# Mutating a nanobody against a LysR family regulator

The target is a LysR family transcriptional regulator from Pseudomonadota, possibly just one domain of the protein. The site combines helical surface with short strands and loops, offering hydrophobic side chains, polar groups and exposed backbone.

Target sequence: MDKLNAMKTFMRVAELGSLSAAARDLRLTQPAVSQQIAGLEQELGTQLLFRSTRAVSLTEAGSGYYQRLKAILAAVDEAEEALHGQRHRLQGNLRLHAPTGFGQRHVTPLAIAFQQRHPDLTIELLLA

Starting nanobody: QVQLVESGGGLVQAGDSLRLSCAASGRTFSLYNMGWFRQALGKEREFVAVINGDDGSTYYTDSVKGRFTISRDNAKNTVYLQMNSLKPEDTAVYYCARAILYGENGYASPDFADYWGQGTQVTVSS

Folding the sequences together gives this model.
């Protein structure tokens, strides 16, 4: 499942306000961008974006999702950047905070996949 | 690293016009939706206008529709706000920022904006 890629694609579409601009930026086709977002919306059971003849905008659900994903993906990027400075396996503790429902359904699978790629990393997931 | 600089504010009388400019450093702002926001004394920052980076479509808060026009010049990396028929209620510090569109009407919220400039004061006397 390309859930992490679909999340990044969603965020980029929101930031650029355009499926075609996001496709160019990500070096994907516009149908691929649309399919990734539709798949993510289907999995979540809600729309994340409004589409109009003018622009693409966030729904209320989409705005909440965007804000949470921004923090999560930034933490992933920061963890991977630390690896470049050491030339060794990524190790240490990564602590993530998430609401219980969102954390169980969305953050836990991402944390597991990331830890499998970096087995010396300890991930602490705090659900509230 | 990314900077926005607003200019063009000042003291004017009701009914006057002003044109604000927002100069951006860096290429990324030519790709993004850009917005103008304002903050009156003692109030929270509020959305004024946004222009889409891809197709140039524009959206305005209701209180400025017909009076304000947002535009951009990508060759100069600059966004403008032409403010006509100014009212004392338009008195505020005006900021530009990268904007993310929200809702069916295409408004932008300060909560989703970033890369804020320092602001430029607009004062409209009655």
């Amino acid at each position: 499942m390309d859930k992490l890629n679909a999340m990044k694609t969603f965020m980029r579409v929101a930031e650029l306000g355009s499926l075609s601009a996001a496709a160019r930026d990500l070096r994907l086709t516009q149908p691929a961008v649309s399919q990734q977002i539709a798949g993510l919306e289907q999995e979540l059971g809600t729309q994340l974006l409004f589409r109009s003849t003018r622009a693409v905008s966030l729904t209320e659900a989409g705005s909440g999702y965007y804000q949470r994903l921004k923090a999560i993906l930034a933490a992933v990027d920061e963890a991977e950047e630390a690896l470049h400075g050491q030339r060794h396996r990524l190790q240490g503790n990564l602590r993530l905070h998430a609401p219980t429902g969102f954390g169980q359904r969305h953050v836990t699978p991402l944390a597991i996949a990331f830890q499998q790629r970096h087995p010396d990393l300890t991930i602490e997931l705090l659900l509230a | 690293q990314v900077q926005l600089v607003e200019s063009g504010g000042g003291l004017v009388q009701a009914g006057d016009s002003l044109r604000l400019s927002c100069a951006a450093s860096g290429r990324t702002f030519s790709l993004y939706n850009m917005g103008w926001f304002r903050q009156a004394l003692g109030k929270e920052r509020e959305f004024v206008a946004v222009i889409n980076g891809d197709d140039g479509s524009t959206y305005y808060t209701d209180s400025v529709k017909g009076r304000f026009t947002i535009s951009r010049d990508n060759a100069k990396n600059t966004v403008y706000l032409q403010m006509n028929s100014l009212k004392p209620e338009d008195t505020a510090v005006y900021y530009c920022a990268r904007a993310i569109l929200y809702g069916e009407n295409g408004y932008a919220s300060p909560d989703f904006a970033d890369y804020w400039g320092q602001g430029t004061q607009v004062t409209v006397s009655s």

Residues are numbered sequentially along each chain, without an antibody numbering scheme. All structures and binding outcomes here are computed, and none has been tested experimentally.

At the start, the binder's CDR3 makes most of the contacts. Its I100 sits among target A14, E15, L58 and Y66, while its L101 and G103 hydrogen-bond, backbone to backbone, with target strand residue L58. In CDR2, D54 reaches target S18, S20 and R24. Each variant mutates the working design, the best so far, and is compared with it.

## 1. N33G + Y59F + I100L

Predicted affinity falls sharply with N33G + Y59F + I100L, and no reliable binding pose emerges. In the starting design, N33 in CDR1 grazes target E15, L16 and G17, and Y59 in CDR2 rests against target R54 and A55. Leucine at 100 keeps the hydrophobicity but moves the branch point, which may spoil the fit against target L58 and Y66, though any of the three mutations could be responsible.

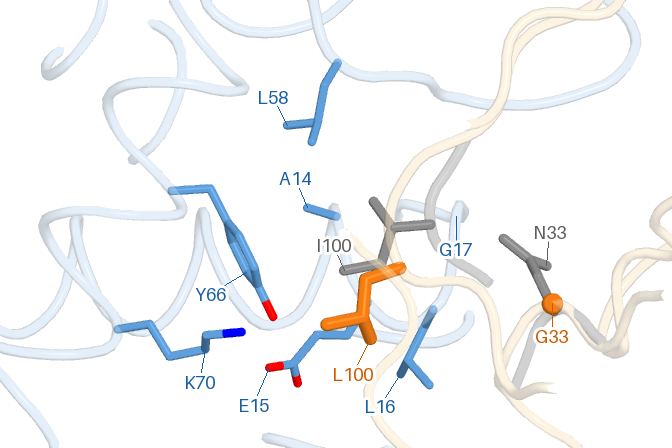
I100L and N33G are overlaid on the earlier pose near target E15, L16, L58 and Y66, with old side chains gray, new ones orange and target residues blue. The close-ups each come from a single predicted structure, whose polar contacts are dashed; some don't hold up in repeat predictions, and the text doesn't count them.

## 2. G106L + S109L

The CDR3 pair G106L + S109L is predicted to strengthen binding. Neither original residue has a steady target contact. L106 now lies against target A55, while L109 still makes no lasting contact. The added hydrophobic contact is the likeliest explanation, although the mutations are not tested separately. Both enter the working design.

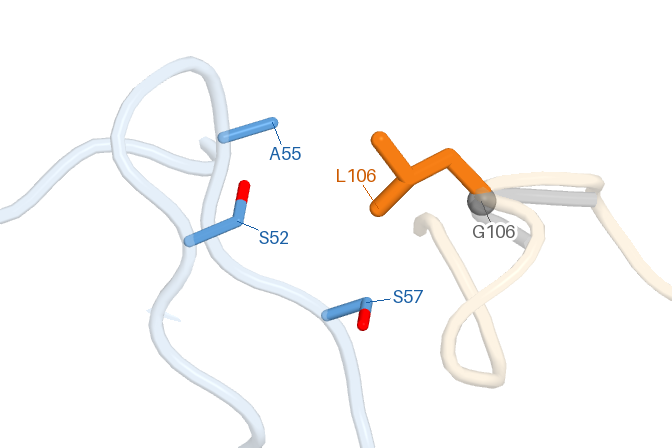
G106L is shown with target S52, A55 and S57.

## 3. L101M + G103Y

With L101M + G103Y, predicted binding is much weaker. No dependable pose remains to inspect. Both original residues contact target S57 and pair with the backbone of target L58. Glycine allows close approach and unusual backbone angles, so tyrosine may disturb that pairing, as might the more flexible methionine.

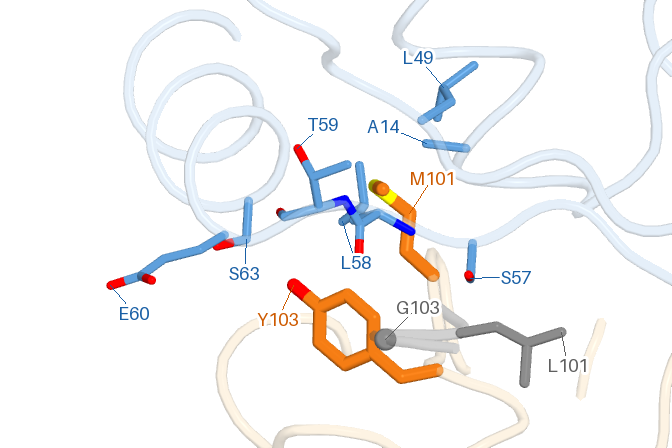
G103Y and L101M are laid onto the earlier pose beside target S57, L58 and E60.

## 4. Y32L + Y59L

Y32L + Y59L comes out ahead in the prediction. In CDR1, Y32 lies against target L16, which L32 only brushes. In CDR2, the now faint contact of Y59 with target R54 and A55 disappears, while binder L31 gains a contact with target D25. These small changes do not clearly explain the gain, but suggest that neither aromatic ring is essential. Both leucines are carried forward.

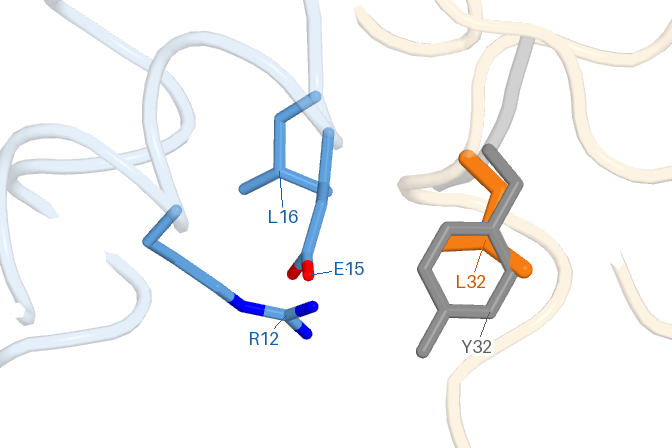
Y32L is shown with target R12, E15 and L16.

## 5. L32Y + L101M + E104S

The combination L32Y + L101M + E104S is computed to be strongly unfavorable, and the binder finds no convincing pose. Tyrosine at 32 supported a pose earlier, so suspicion falls on CDR3. There, methionine replaces the leucine lying against target S57, and serine is probably too short to reproduce the contact of E104 with target F50.

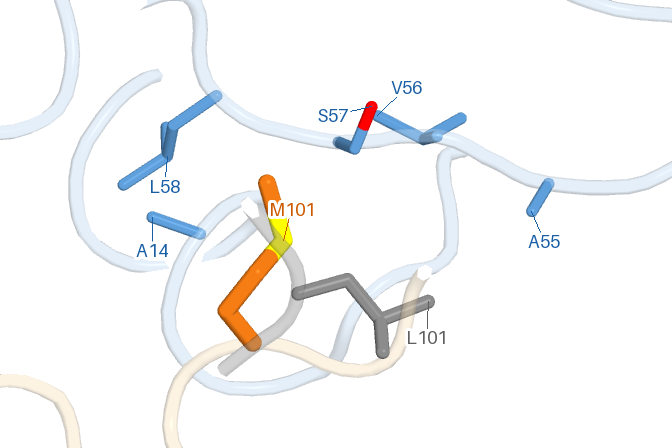
L101M is shown beside target V56, S57 and L58.

## 6. D54T + L106F

Predicted affinity drops steeply for D54T + L106F, and the binder shifts on the target. D54 hydrogen-bonds to target S18 and S20 and forms a salt bridge with target R24, whereas neutral T54 merely skims S18. F106 spreads beyond target A55 to S52, V56 and S57, and binder L31 loses target D25. Losing the carboxylate's network is a plausible cause, but the larger ring may also displace the binder.

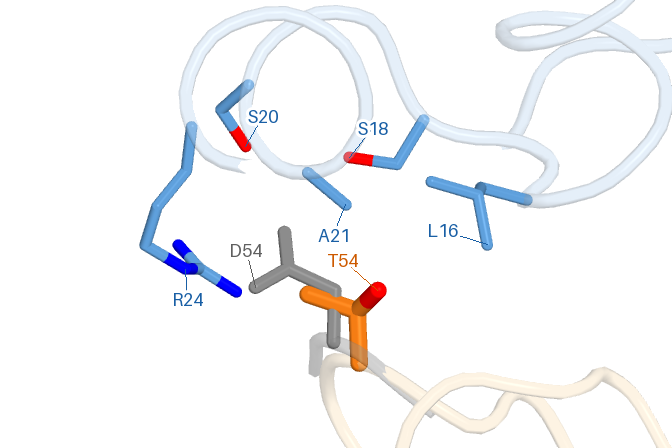
D54T is shown with target S18, S20 and R24.

## 7. I100V + G103Y + F112T

I100V + G103Y + F112T falls far behind in the prediction, with no trustworthy pose. Valine offers less surface to target L58 and Y66, threonine removes the ring lying against target S63 and Q67, and tyrosine again replaces the glycine at the target strand. With three CDR3 contacts changed together, the cause cannot be assigned.

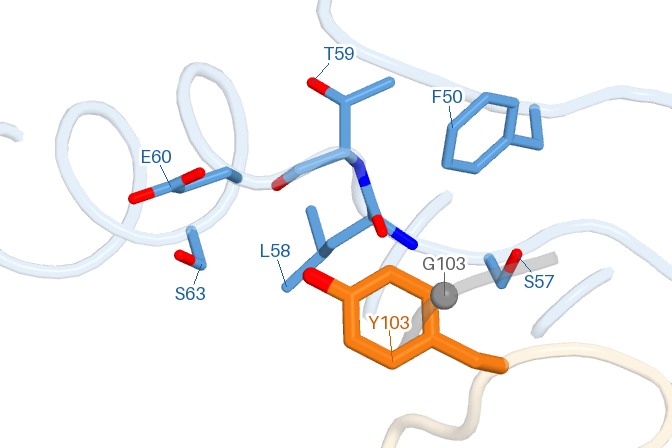
G103Y is superimposed on the earlier pose near target F50, S57 and L58.

## 8. L59Y + D111S + F112N

Predicted affinity rises with L59Y + D111S + F112N. Where F112 simply rests against target S63 and Q67, N112 hydrogen-bonds to both. D111 only grazes target Q67 in the working design, but S111 makes a backbone hydrogen bond to it. The restored Y59 lightly touches target R54.

Elsewhere, binder R98 gains a salt bridge with target E15, though it also nears the like-charged target R12. Binder L31, D54 and D114 lose their links to target D25, S20 and K70, respectively. A better polar match to the target helix may outweigh those losses. All three mutations join the working design.

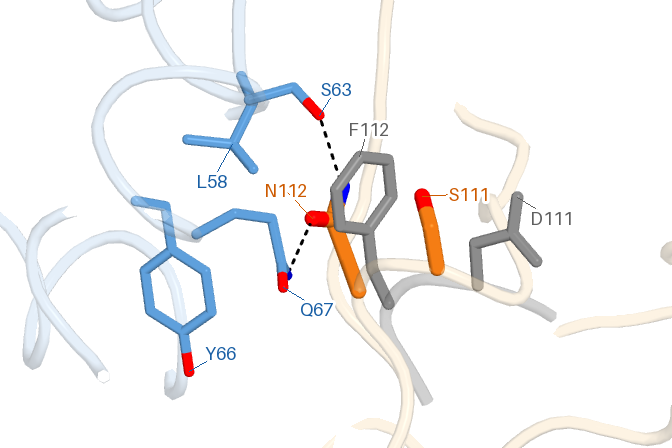
F112N and D111S are shown with target S63, Y66 and Q67.

## 9. R98Y + S111I

R98Y + S111I is predicted to weaken binding. Tyrosine at the base of CDR3 makes no steady contact, giving up the salt bridge to target E15. The backbone hydrogen bond at 111 moves from target Q67 to K70. Binder N52 gains a bond to the backbone of target L16, but D54 loses target S18 and N112 loses its bond to target S63. The net loss of polar contacts probably outweighs any relief of repulsion from target R12.

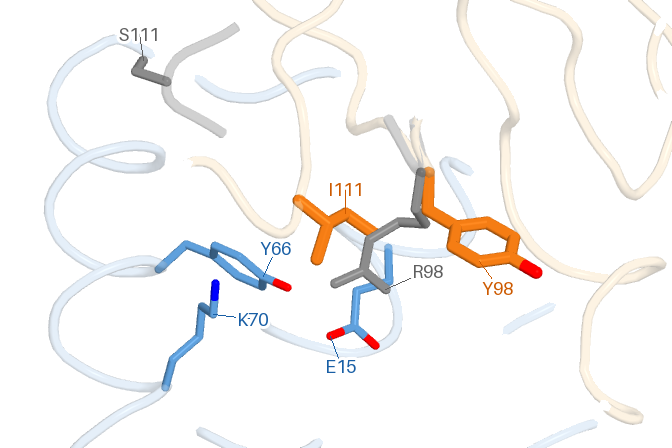
S111I and R98Y are shown near target E15, Y66 and K70, with the old binder laid onto the new pose.

## 10. N33R + N112H

For N33R + N112H, predicted binding is far weaker. R33 trades a glancing contact around target L16 for a hydrogen bond to the backbone of target V56. H112 keeps the bonds to target S63 and Q67 and adds packing. Binder D54 regains target S20, and Y59 engages target R54 and A55 more closely. The contacts look richer and do not explain the result.

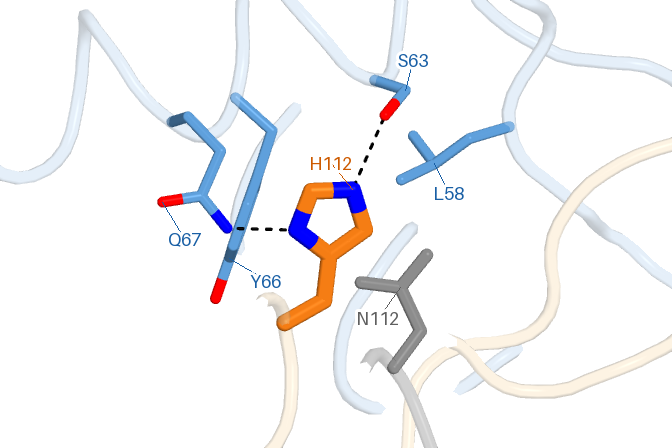
N112H is shown with target S63, Y66 and Q67.

## 11. G103Y + E104S + N105S

A large loss of predicted affinity follows G103Y + E104S + N105S, and the complex cannot be modelled reliably. N105 has no steady contact to lose, whereas G103 bonds to target S57 and L58, and E104 leans on target F50. Both G103Y and E104S have appeared in other poorly ranked variants, so either could be to blame.

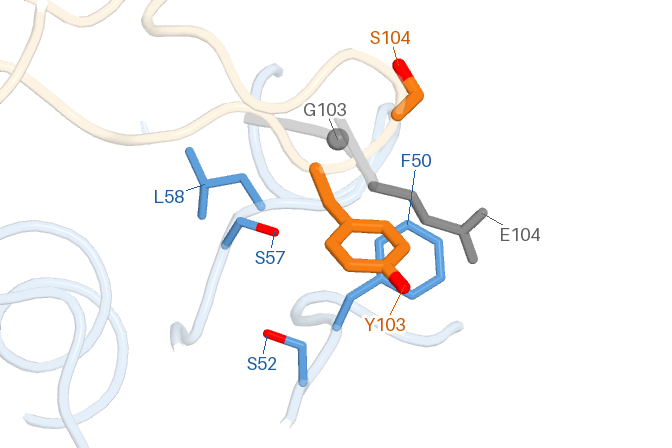
G103Y and E104S are shown with target F50, S57 and L58.

## 12. S111D + N112D

S111D + N112D leaves predicted affinity essentially unchanged. D112, nearly the same shape as asparagine, preserves the hydrogen bonds to target S63 and Q67, while D111 slips to a marginal contact with Q67. Binder R98 gains a bond to target Y66 and moves away from target R12, perhaps compensating. The working design keeps S111 and N112.

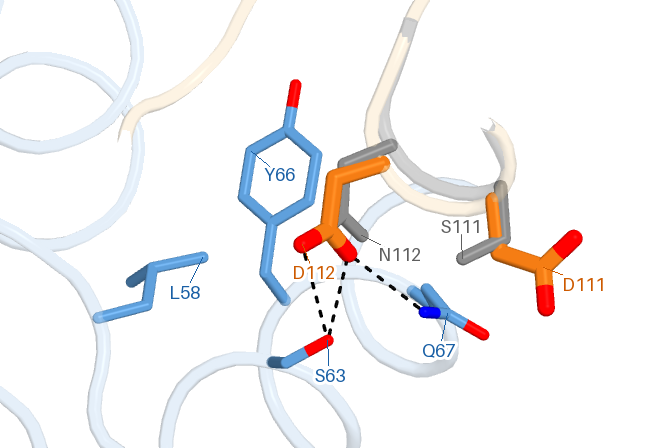
N112D and S111D are shown beside target S63, Y66 and Q67.

## 13. Y59M + G103R

Y59M + G103R is predicted to weaken binding greatly. M59 loses the faint contact with target R54. R103 retains the backbone bonds to target S57 and L58 and adds a salt bridge to target E60, and binder D114 regains target K70. These contacts do not account for the decline. Since leucine is tolerated at 59 without any steady contact, a conformational cost of replacing glycine is a reasonable guess.

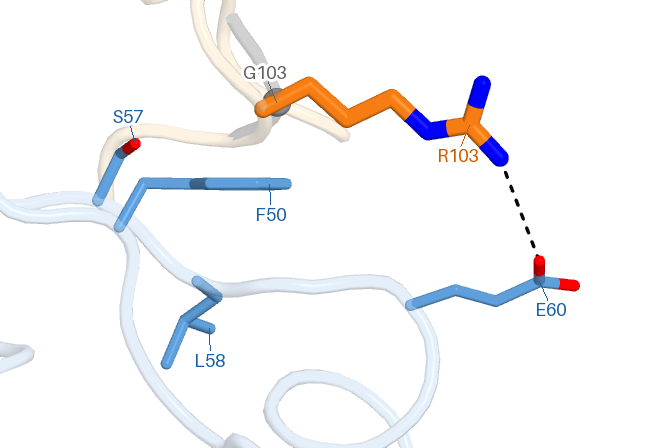
G103R is shown with target S57, L58 and E60.

## 14. L31W + Y102F

The prediction puts L31W + Y102F well behind, by a large margin and without a credible pose. In CDR1, L31 only brushes target L16, and tryptophan adds considerable bulk. In CDR3, Y102 lies along target L58, T59, E60 and S63, and phenylalanine removes just its hydroxyl. That group may suit these partly polar surroundings, or the tryptophan may not fit.

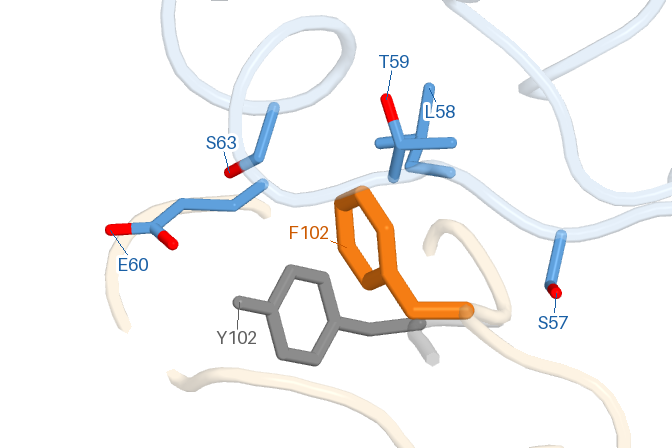
Y102F is placed on the earlier pose near target L58, T59, E60 and S63.

## 15. L32I + R98Y + L101V

L32I + R98Y + L101V is computed to be highly unfavorable, and no pose can be trusted. L32 has little contact with target L16 to lose, while R98Y removes the charge that pairs with target E15. Valine shortens the side chain lying against target S57. R98Y retained a pose earlier, and every variant replacing L101 loses it, which points tentatively to a preference for leucine there.

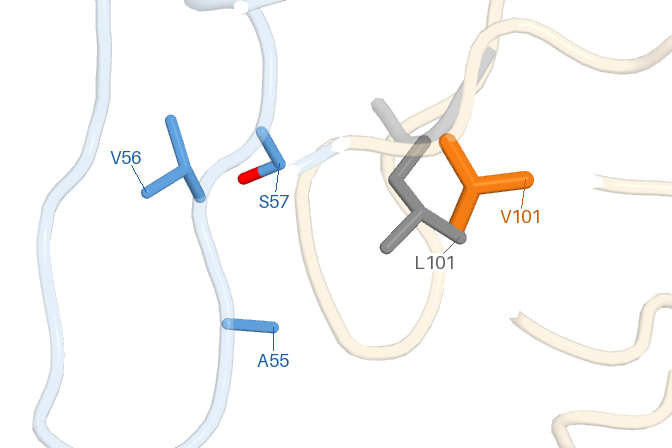
L101V is overlaid on the earlier pose beside target A55, V56 and S57.

## 16. R98P + S111Y

Predicted affinity falls with R98P + S111Y. Proline makes no steady contact, so the salt bridge to target E15 is lost. Y111 lies against E15, hydrogen-bonds to its backbone, and makes backbone bonds with target Q67 and K70. However, binder N112 loses its bonds to target S63 and Q67. As in variant 9, replacing R98 while enlarging residue 111 appears to cost more than it gains.

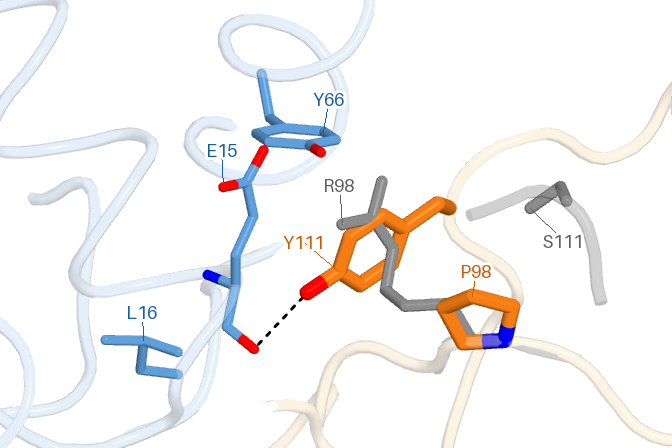
S111Y and R98P are shown near target E15, L16 and Y66, with the old binder laid onto the new pose.

## What this target wants from a binder

The best design is variant 8, which differs from the start by Y32L + G106L + S109L + D111S + F112N. Its predicted binding is much stronger than that of the starting nanobody, although confidence in the modelled interface is only moderate.

Final nanobody: QVQLVESGGGLVQAGDSLRLSCAASGRTFSLLNMGWFRQALGKEREFVAVINGDDGSTYYTDSVKGRFTISRDNAKNTVYLQMNSLKPEDTAVYYCARAILYGENLYALPSNADYWGQGTQVTVSS

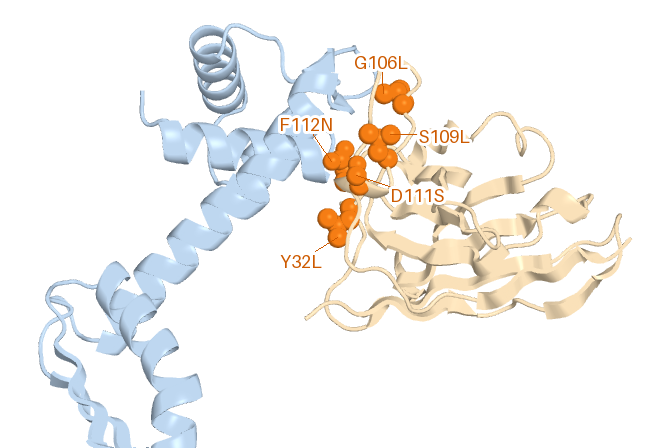
The final complex is shown with the target pale blue, the binder pale orange and side chains that differ from the start as orange spheres.

Because mutations always come in groups, preferences at single positions are inferences. The predictions favor a CDR3 that pairs with the backbone of target L58 through leucine at 101 and glycine at 103. Around that pairing, they favor isoleucine at 100 against target A14, L58 and Y66, tyrosine at 102 along target L58 to S63, glutamate at 104 against target F50, and leucine at 106 against target A55.

The polar contacts appear best served by arginine at 98 for target E15, aspartate at 54 for target S18, and a small residue at 111 followed by asparagine or aspartate at 112 for target S63 and Q67. Binder positions 32 and 59 seem not to need aromatic rings.

The predictions argue against replacing G103, making even conservative changes across binder residues 100 to 102, or giving up R98 or D54. Extra contacts alone are a poor guide, since variants that add a hydrogen bond or salt bridge can still have much lower predicted affinity.